# A nanobody interface on a rhodanese domain-containing protein

The starting nanobody (VHH) covered a surface made mainly of loops, rich in proline, glycine and hydrophobic side chains, with an aspartate to one side. This surface belongs to a rhodanese domain-containing protein from Alphaproteobacteria. All structures and effects described here are predictions from a structural model, plausible but not verified by experiment.

Target sequence: MYRLPLAAAAAVFLIAAAPADSPVGVQEPDGYWQGALHGYTPPTLKGATVVDAATLAKLVAERKPVLLDVSDLDRKPAGLPPGGLWFPVHRNIPGSTWLPGSGDGDLDASAQATLKARVAELTSGDLDRPVVTYCHPDCWGSWNLGKRLVGLGYRQVHWFPQGIDGWQEGHDTTGSRPDKQWAARPSATAGQ

Starting nanobody sequence: QVKLQESGGGLVQPGGSLRLSCASSVPLSKLLTMGWYRQAPGKQRELVAGILRDGSTKYADSVKGRFTISRDDAKNTVFLQMNSLTTEDTAVYYCNALRYLRGPTKGYWGQGTQVTVSS

A model of the two together, with the target as the first chain:
Amino acid sequence: MYRLPLAAAAAVFLIAAAPADSPVGVQEPDGYWQGALHGYTPPTLKGATVVDAATLAKLVAERKPVLLDVSDLDRKPAGLPPGGLWFPVHRNIPGSTWLPGSGDGDLDASAQATLKARVAELTSGDLDRPVVTYCHPDCWGSWNLGKRLVGLGYRQVHWFPQGIDGWQEGHDTTGSRPDKQWAARPSATAGQ
Amino acid sequence: QVKLQESGGGLVQPGGSLRLSCASSVPLSKLLTMGWYRQAPGKQRELVAGILRDGSTKYADSVKGRFTISRDDAKNTVFLQMNSLTTEDTAVYYCNALRYLRGPTKGYWGQGTQVTVSS
């Protein structure tokens, strides 16, 4: 007659160290990815269509999708003094809305509400409007945002894992600034 | 990786001139910015002059009208012409370049060149 062992809850130590990179062959997590956002992703995203640059170019030309750039803000290099020459320029796919940090796995409730409202505005509330998420190769941020949009009921979510790096090999880019509504959310200044 | 090599520092009397050079191991077109910074003893490093990819320039107020930054893309070199030098210009002068490939922008520094303005 076997007694079931009592599962001891392991104490979770919160360490401020950088999260570990995801390994080659990582499978889709059940929820959002909570590890380092730079790392190998699965080749799939359940509920979304995975696209390459050629397919994305056709989609842009034919369907005018909502393009969501999930790339993080650049950071000022260590060692530049106050008043130093720091004018970062971000480039992305023309017509994109740039939402830095929108791909975080632990997006707080206020940021989630802002994201939902902003995407609803960009799509005019049409859940059949094609929506594309991207950042860079080996970037969990665009995977997480794609999963979130599937969960919000968008029926034509496209994930572009090659990101801006793949796009710019054969297509034009433009200078871009963070979306003003997204940047003005209650957590924006704390995240800078 | 970007390597920067400064030259042209030295000892000069007040009112004199020096020209600093900074040679880059990569074409200047691959850099976001290049600039000259200086650090006097006991002080923080400060911007002197900078030049962007589009050729636009920035100067500290204390050097405006006396110093001129320029670039020669064929030689991968940035210059700082320093005229009407004063003892307050005495410092180690550092060349800096910023480069972006895909990660965070990286800053690269030269070893520095001493400029001493003394009678």

Residues are numbered sequentially along each chain, not by an antibody scheme. Each variant carried one replacement in the nanobody and was compared with the reference, meaning the best design up to that point.

## CDR3 and the loop around target Pro77

The replacement G107N altered a CDR3 glycine that grazed target Pro77. It was predicted to be tolerated, with no clear gain, and the starting design remained the reference. The asparagine rested against Pro77 and hydrogen-bonded to the backbone of target Ala78, while framework Arg45 reached target Pro81. However, framework Tyr37 and Trp109 lost contact with target Leu80, which may have cancelled the benefit.

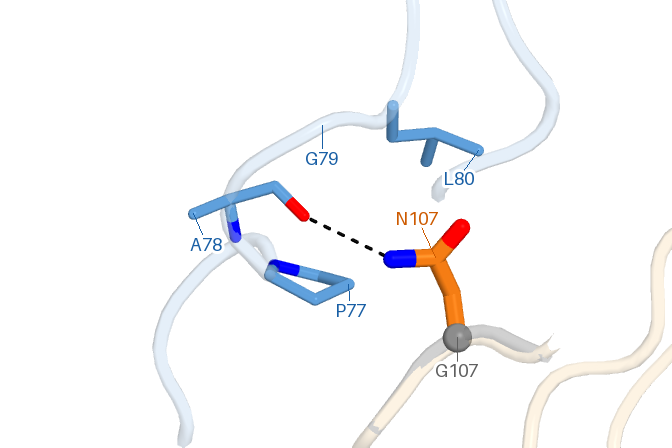
G107N near target Pro77, Ala78 and Leu80, with the old binder laid onto the new pose; in the close-ups, the old side chain is gray, the new one orange and target residues blue. Throughout, dashed lines are the polar contacts of just the one model drawn; the text goes by what most predictions agree on, which may be fewer bonds.

Leu98 of CDR3, which lay against target Trp86, was exchanged in L98Y. This variant was expected to be a much weaker binder. No reliable pose emerged, so the cause is uncertain, but a rigid, polar-tipped ring may not fit where the leucine did.

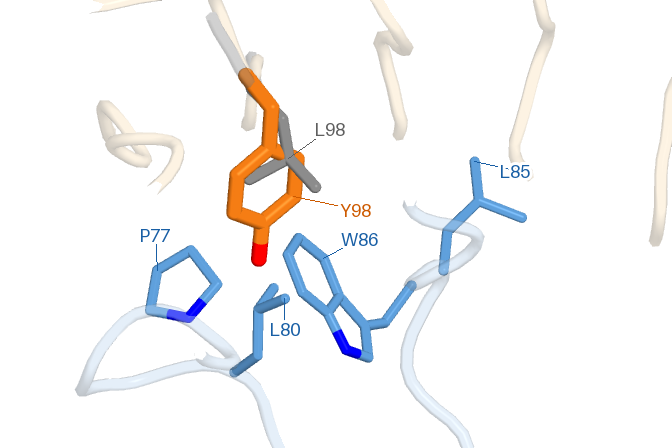
L98Y laid onto the earlier design's pose, with target Pro77, Leu80, Leu85 and Trp86.

K106Y replaced a CDR3 lysine that made only marginal contact with target Pro77. The change was predicted to impair binding severely, and the model could not place the nanobody with confidence. So slight an original contact does not explain the result.

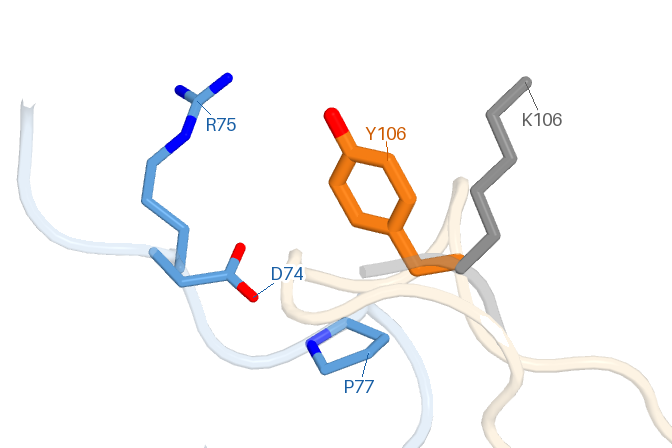
K106Y laid onto the earlier design's pose, with target Asp74, Arg75 and Pro77.

## CDR1 and CDR2 opposite target Leu85

Gly50 of CDR2 brushed target Leu85, and G50W put the largest side chain in its place. The replacement was predicted to be highly damaging and gave no dependable pose. The indole may have filled space needed by the target loop.

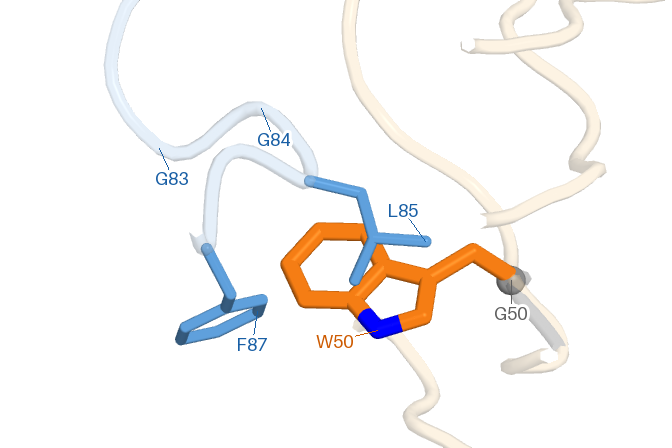
G50W laid onto the earlier design's pose, with target Gly83, Gly84, Leu85 and Phe87.

G50V introduced a much smaller hydrophobic group at the same glycine beside target Leu85. It underperformed badly in silico, again without a settled binding mode. Even a compact, branched side chain appeared to be too much here.

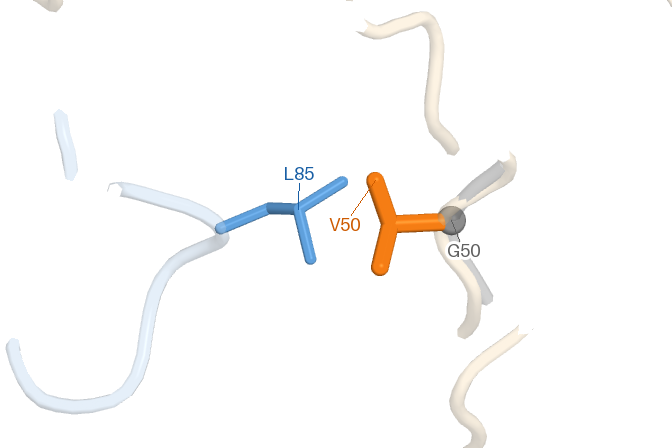
G50V laid onto the earlier design's pose, with target Leu85.

In G50L, the glycine facing target Leu85 became leucine, which branches farther from the backbone than valine. Affinity was expected to fall sharply, and the complex could not be modelled reliably. Leucines often associate well, but only when there is room, which this position probably lacked.

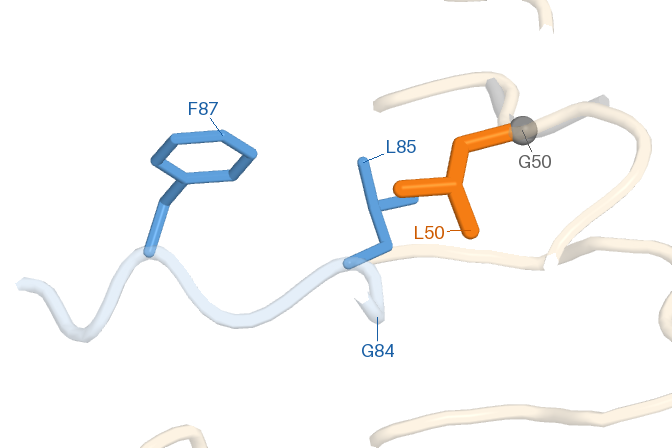
G50L laid onto the earlier design's pose, with target Gly84, Leu85 and Phe87.

Thr33 of CDR1 sat against target Leu85, and T33L made it longer and wholly nonpolar. A large loss of affinity was predicted. With no trustworthy pose to inspect, crowding of the existing contact was only a possible explanation.

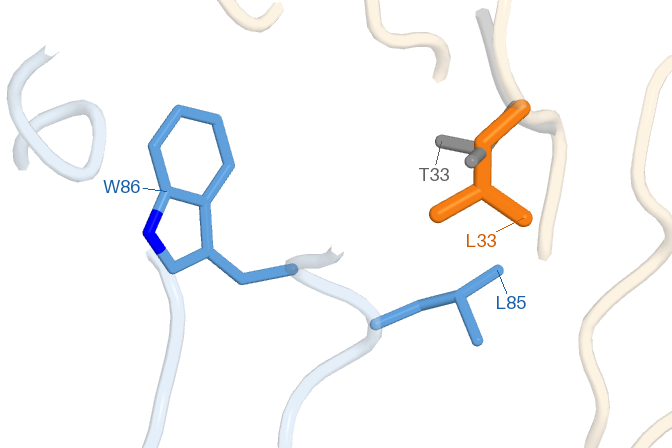
T33L laid onto the earlier design's pose, with target Leu85 and Trp86.

K58H changed a CDR2 lysine that lay along target Leu85 and Phe87. This variant was expected to be a weaker binder, and its pose was uncertain. Lysine's flexible methylene chain can serve as a hydrophobic surface, which the shorter, stiffer histidine may have failed to reproduce.

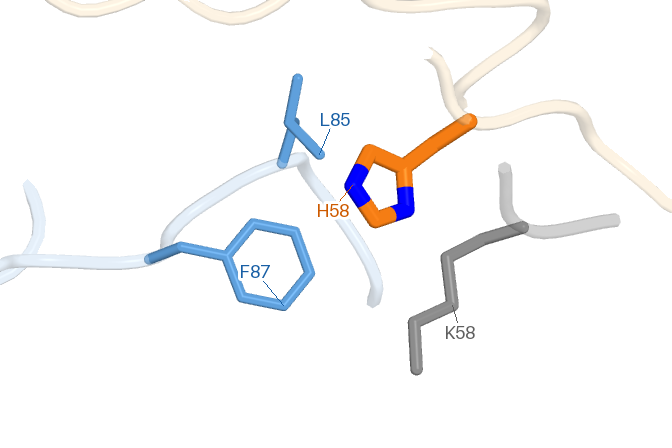
K58H with target Leu85 and Phe87.

## The CDR3 tip and CDR2

Gly103, in CDR3, only skimmed target Asp74 before the replacement G103L. Predicted binding was essentially unchanged, and the reference was retained. The leucine met target Asp72 and Asp74. There was evidently room in the model, but a nonpolar group probably had little to gain beside carboxylates.

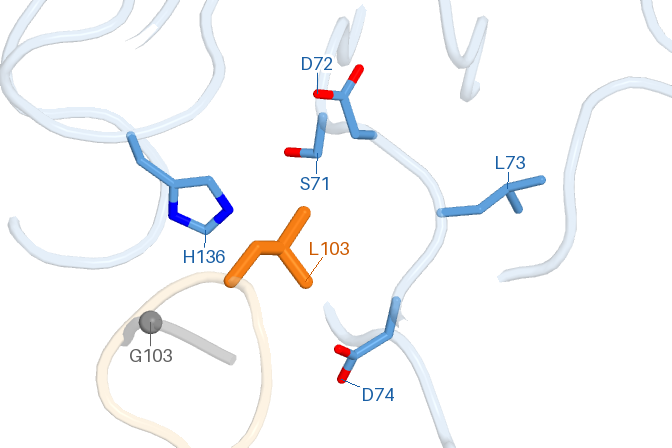
G103L with target Ser71, Asp72, Leu73, Asp74 and His136.

G50N placed a polar amide at the CDR2 glycine bordering target Leu85. It was predicted to be strongly damaging, and no credible pose was found. Since polar and nonpolar replacements fared alike, limited space or a need for glycine's backbone freedom seemed the likelier cause.

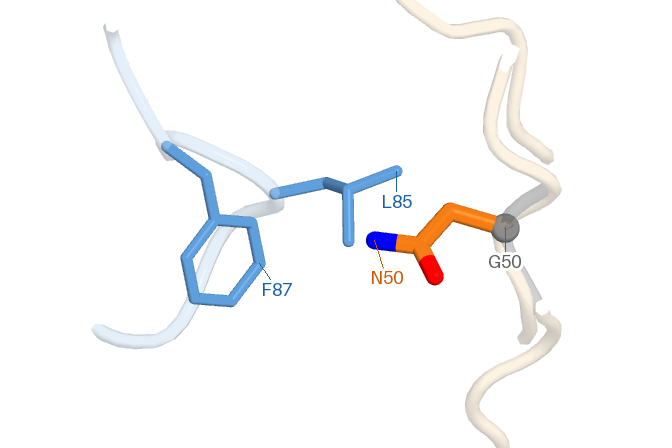
G50N laid onto the earlier design's pose, with target Leu85 and Phe87.

Arg102 of CDR3 contacted target Pro137 and hydrogen-bonded to its backbone; R102G removed that side chain. The replacement was predicted to improve binding, and this variant became the reference. The backbone of Gly102 formed a hydrogen bond with target His136. Nanobody Leu32 and Tyr100 gained contact with target Val89, and Leu98 with target Pro77, although Thr105 left target Trp86. A smaller, more flexible residue may have let CDR3 settle more favorably.

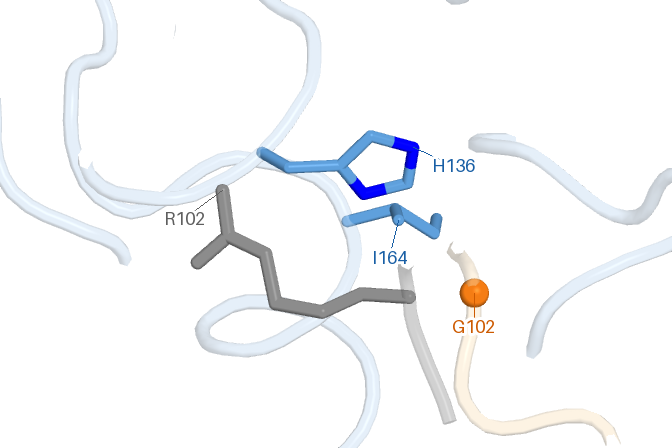
R102G with target His136 and Ile164, the old binder laid onto the new pose.

## The target surface from Pro77 to Val89

G107N was next made in the R102G background, where Gly107 still lightly touched target Pro77. Here it underperformed in silico. The asparagine again met Pro77 and bonded to the backbone of target Ala78, but nanobody Tyr37 lost target Leu80, Leu32 lost target Val89, and Leu98 lost Pro77. Nanobody Arg53 also approached the similarly charged target Arg91. In both backgrounds the new hydrogen bond seemed to cost hydrophobic contact, and here the price was apparently higher.

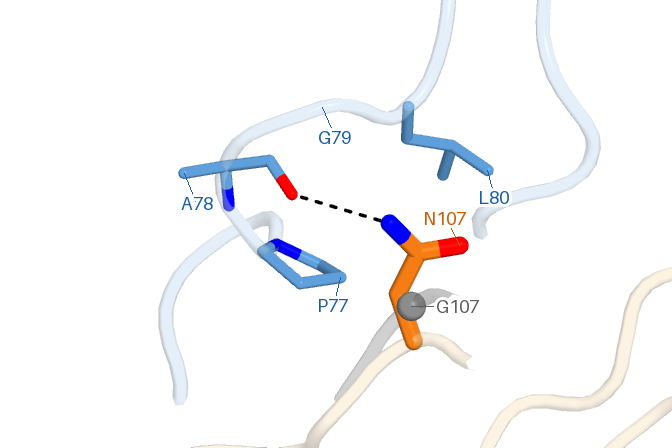
G107N in the R102G background, with target Pro77, Ala78, Gly79 and Leu80.

N96V replaced an asparagine at the base of CDR3 that just reached target Leu80. It was expected to reduce affinity. The valine made only glancing contact with target Leu80 and Leu85. Nanobody Tyr37 and Leu98 gained contact with Leu85, but Leu52 lost it, and Tyr100 lost its contact with target His90 and its hydrogen bond to the backbone of target Arg91. These losses probably outweighed the gains.

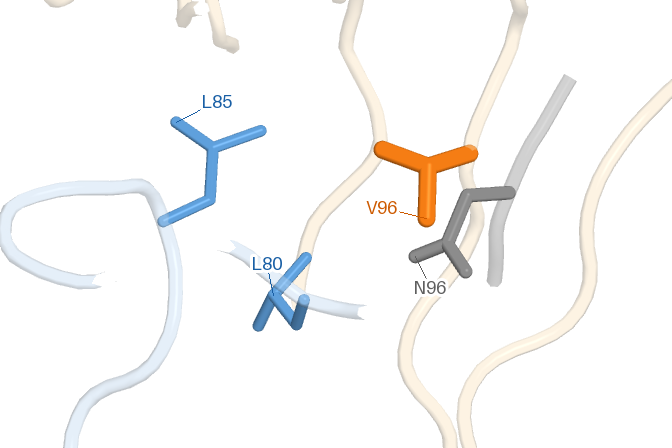
N96V with target Leu80 and Leu85.

Leu32 of CDR1, resting on target Val89, was enlarged in L32W. The model predicted impaired binding. Tryptophan covered Val89 and target Arg91, and nanobody Lys30 formed a salt bridge with target Glu169. Yet nanobody Tyr100 lost Val89 and its bond to the Arg91 backbone, and Leu52 lost target Leu85. The large ring may have displaced useful neighbors.

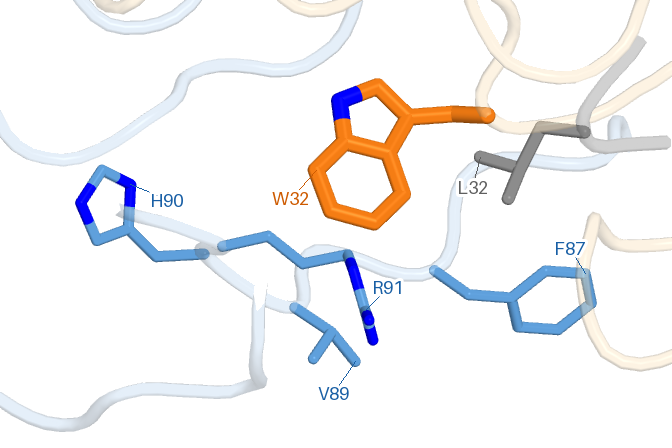
L32W with target Phe87, Val89, His90 and Arg91.

G50D put a negative charge on the CDR2 position at the edge of target Leu85. The variant was expected to be a far weaker binder and yielded no convincing pose. A carboxylate is a poor partner for leucine, but the simplest reading of all replacements here was that the position needed glycine.

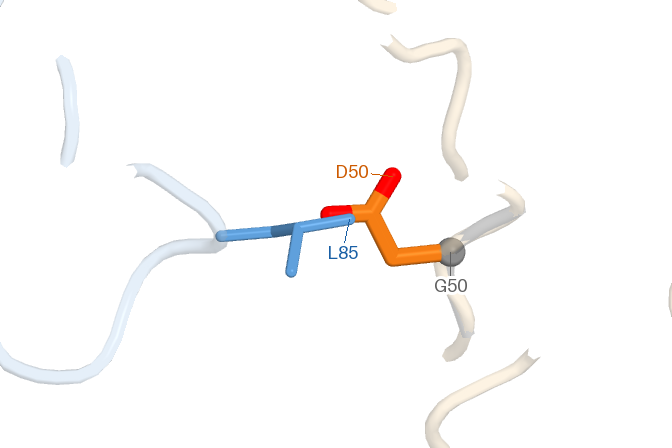
G50D laid onto the earlier design's pose, with target Leu85.

## CDR3 near target Asp74 and His90

Y100R replaced a CDR3 tyrosine that contacted target Val89, His90 and Arg91, hydrogen-bonding to His90 and the Arg91 backbone. It was predicted to be tolerated, without advantage, so R102G remained the reference. The arginine instead formed a salt bridge with target Asp74. Nanobody Lys58, Thr105 and Trp109 gained contact with target Phe87, Trp86 and Pro81, respectively, while the bond from Gly102 to target His136 and some hydrophobic contacts disappeared. One arrangement seemed to have been traded for another of similar value.

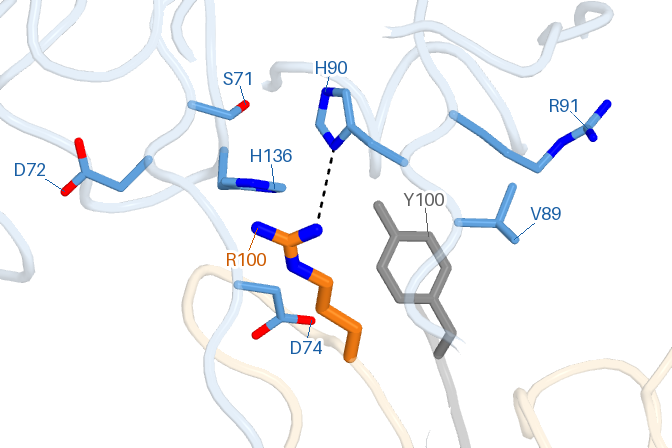
Y100R with target Asp74, Val89, His90, Arg91 and His136.

Pro104 of CDR3, in faint contact with target Asp74 and Arg75, was exchanged in P104R. The replacement was expected to enhance affinity greatly and was carried forward. The arginine's own contact did not explain this, since it lay near the positive Arg75, and nanobody Arg53 likewise approached target Arg91. Elsewhere, nanobody Tyr100 moved from target Val89 to Ile164, and Lys30 formed a salt bridge with target Glu169, while Leu32 lost Val89 and Leu98 lost target Pro77. Removing proline's backbone constraint may have helped CDR3 reach the helix carrying Ile164.

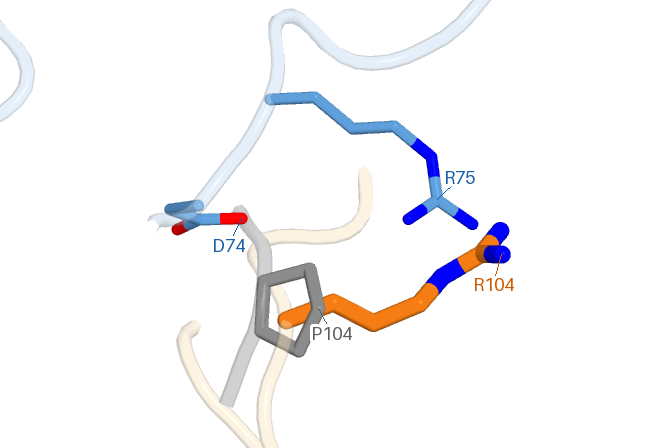
P104R with target Asp74 and Arg75.

## The complete interface

The best design overall was R102G+P104R. It was predicted to bind far better than the starting nanobody, although its interface was modelled with only moderate confidence.

Final nanobody sequence: QVKLQESGGGLVQPGGSLRLSCASSVPLSKLLTMGWYRQAPGKQRELVAGILRDGSTKYADSVKGRFTISRDDAKNTVFLQMNSLTTEDTAVYYCNALRYLGGRTKGYWGQGTQVTVSS

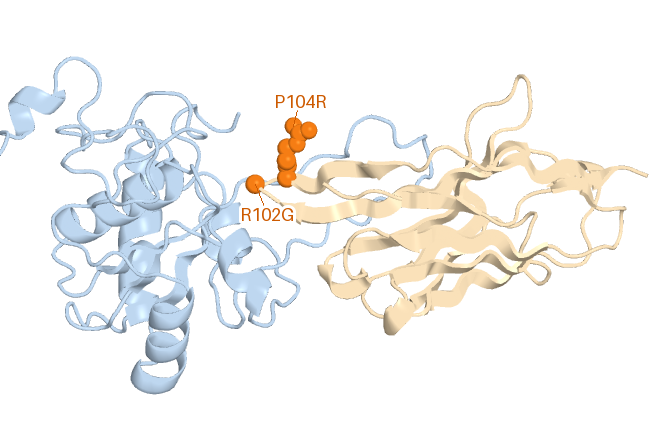
The whole final complex, with the target pale blue, the binder pale orange and the side chains that differ from the start as orange spheres.

The predictions favor a close hydrophobic fit to the target loop from Leu80 to Phe87. In the final model, this came from nanobody Leu98 and Trp109 at Leu80, Tyr37 and Trp109 at Pro81, Leu47 and Lys58 at Leu85, and Leu52 and Lys58 at Phe87. Tyr37 also hydrogen-bonded to the Leu85 backbone. Thr105 supplied a small polar residue that bonded to target Asp74 while contacting Pro77 and Trp86.

At the target helix, the predictions favor a CDR3 that offers both nonpolar surface and backbone hydrogen bonds. Nanobody Tyr100 lay against Ile164 and bonded through its backbone to Gln168, Leu101 and the Gly102 backbone engaged Asp165, and the positive Lys30 paired with Glu169. Glycine at nanobody position 102 and arginine at 104 were preferred, possibly for the loop shape they allowed.

The predictions argue against adding a side chain at nanobody Gly50, enlarging Leu32, Thr33 or Leu98, and making K58H, N96V or K106Y. New contacts, such as those of G107N, brought no predicted benefit when they came at the expense of existing hydrophobic ones.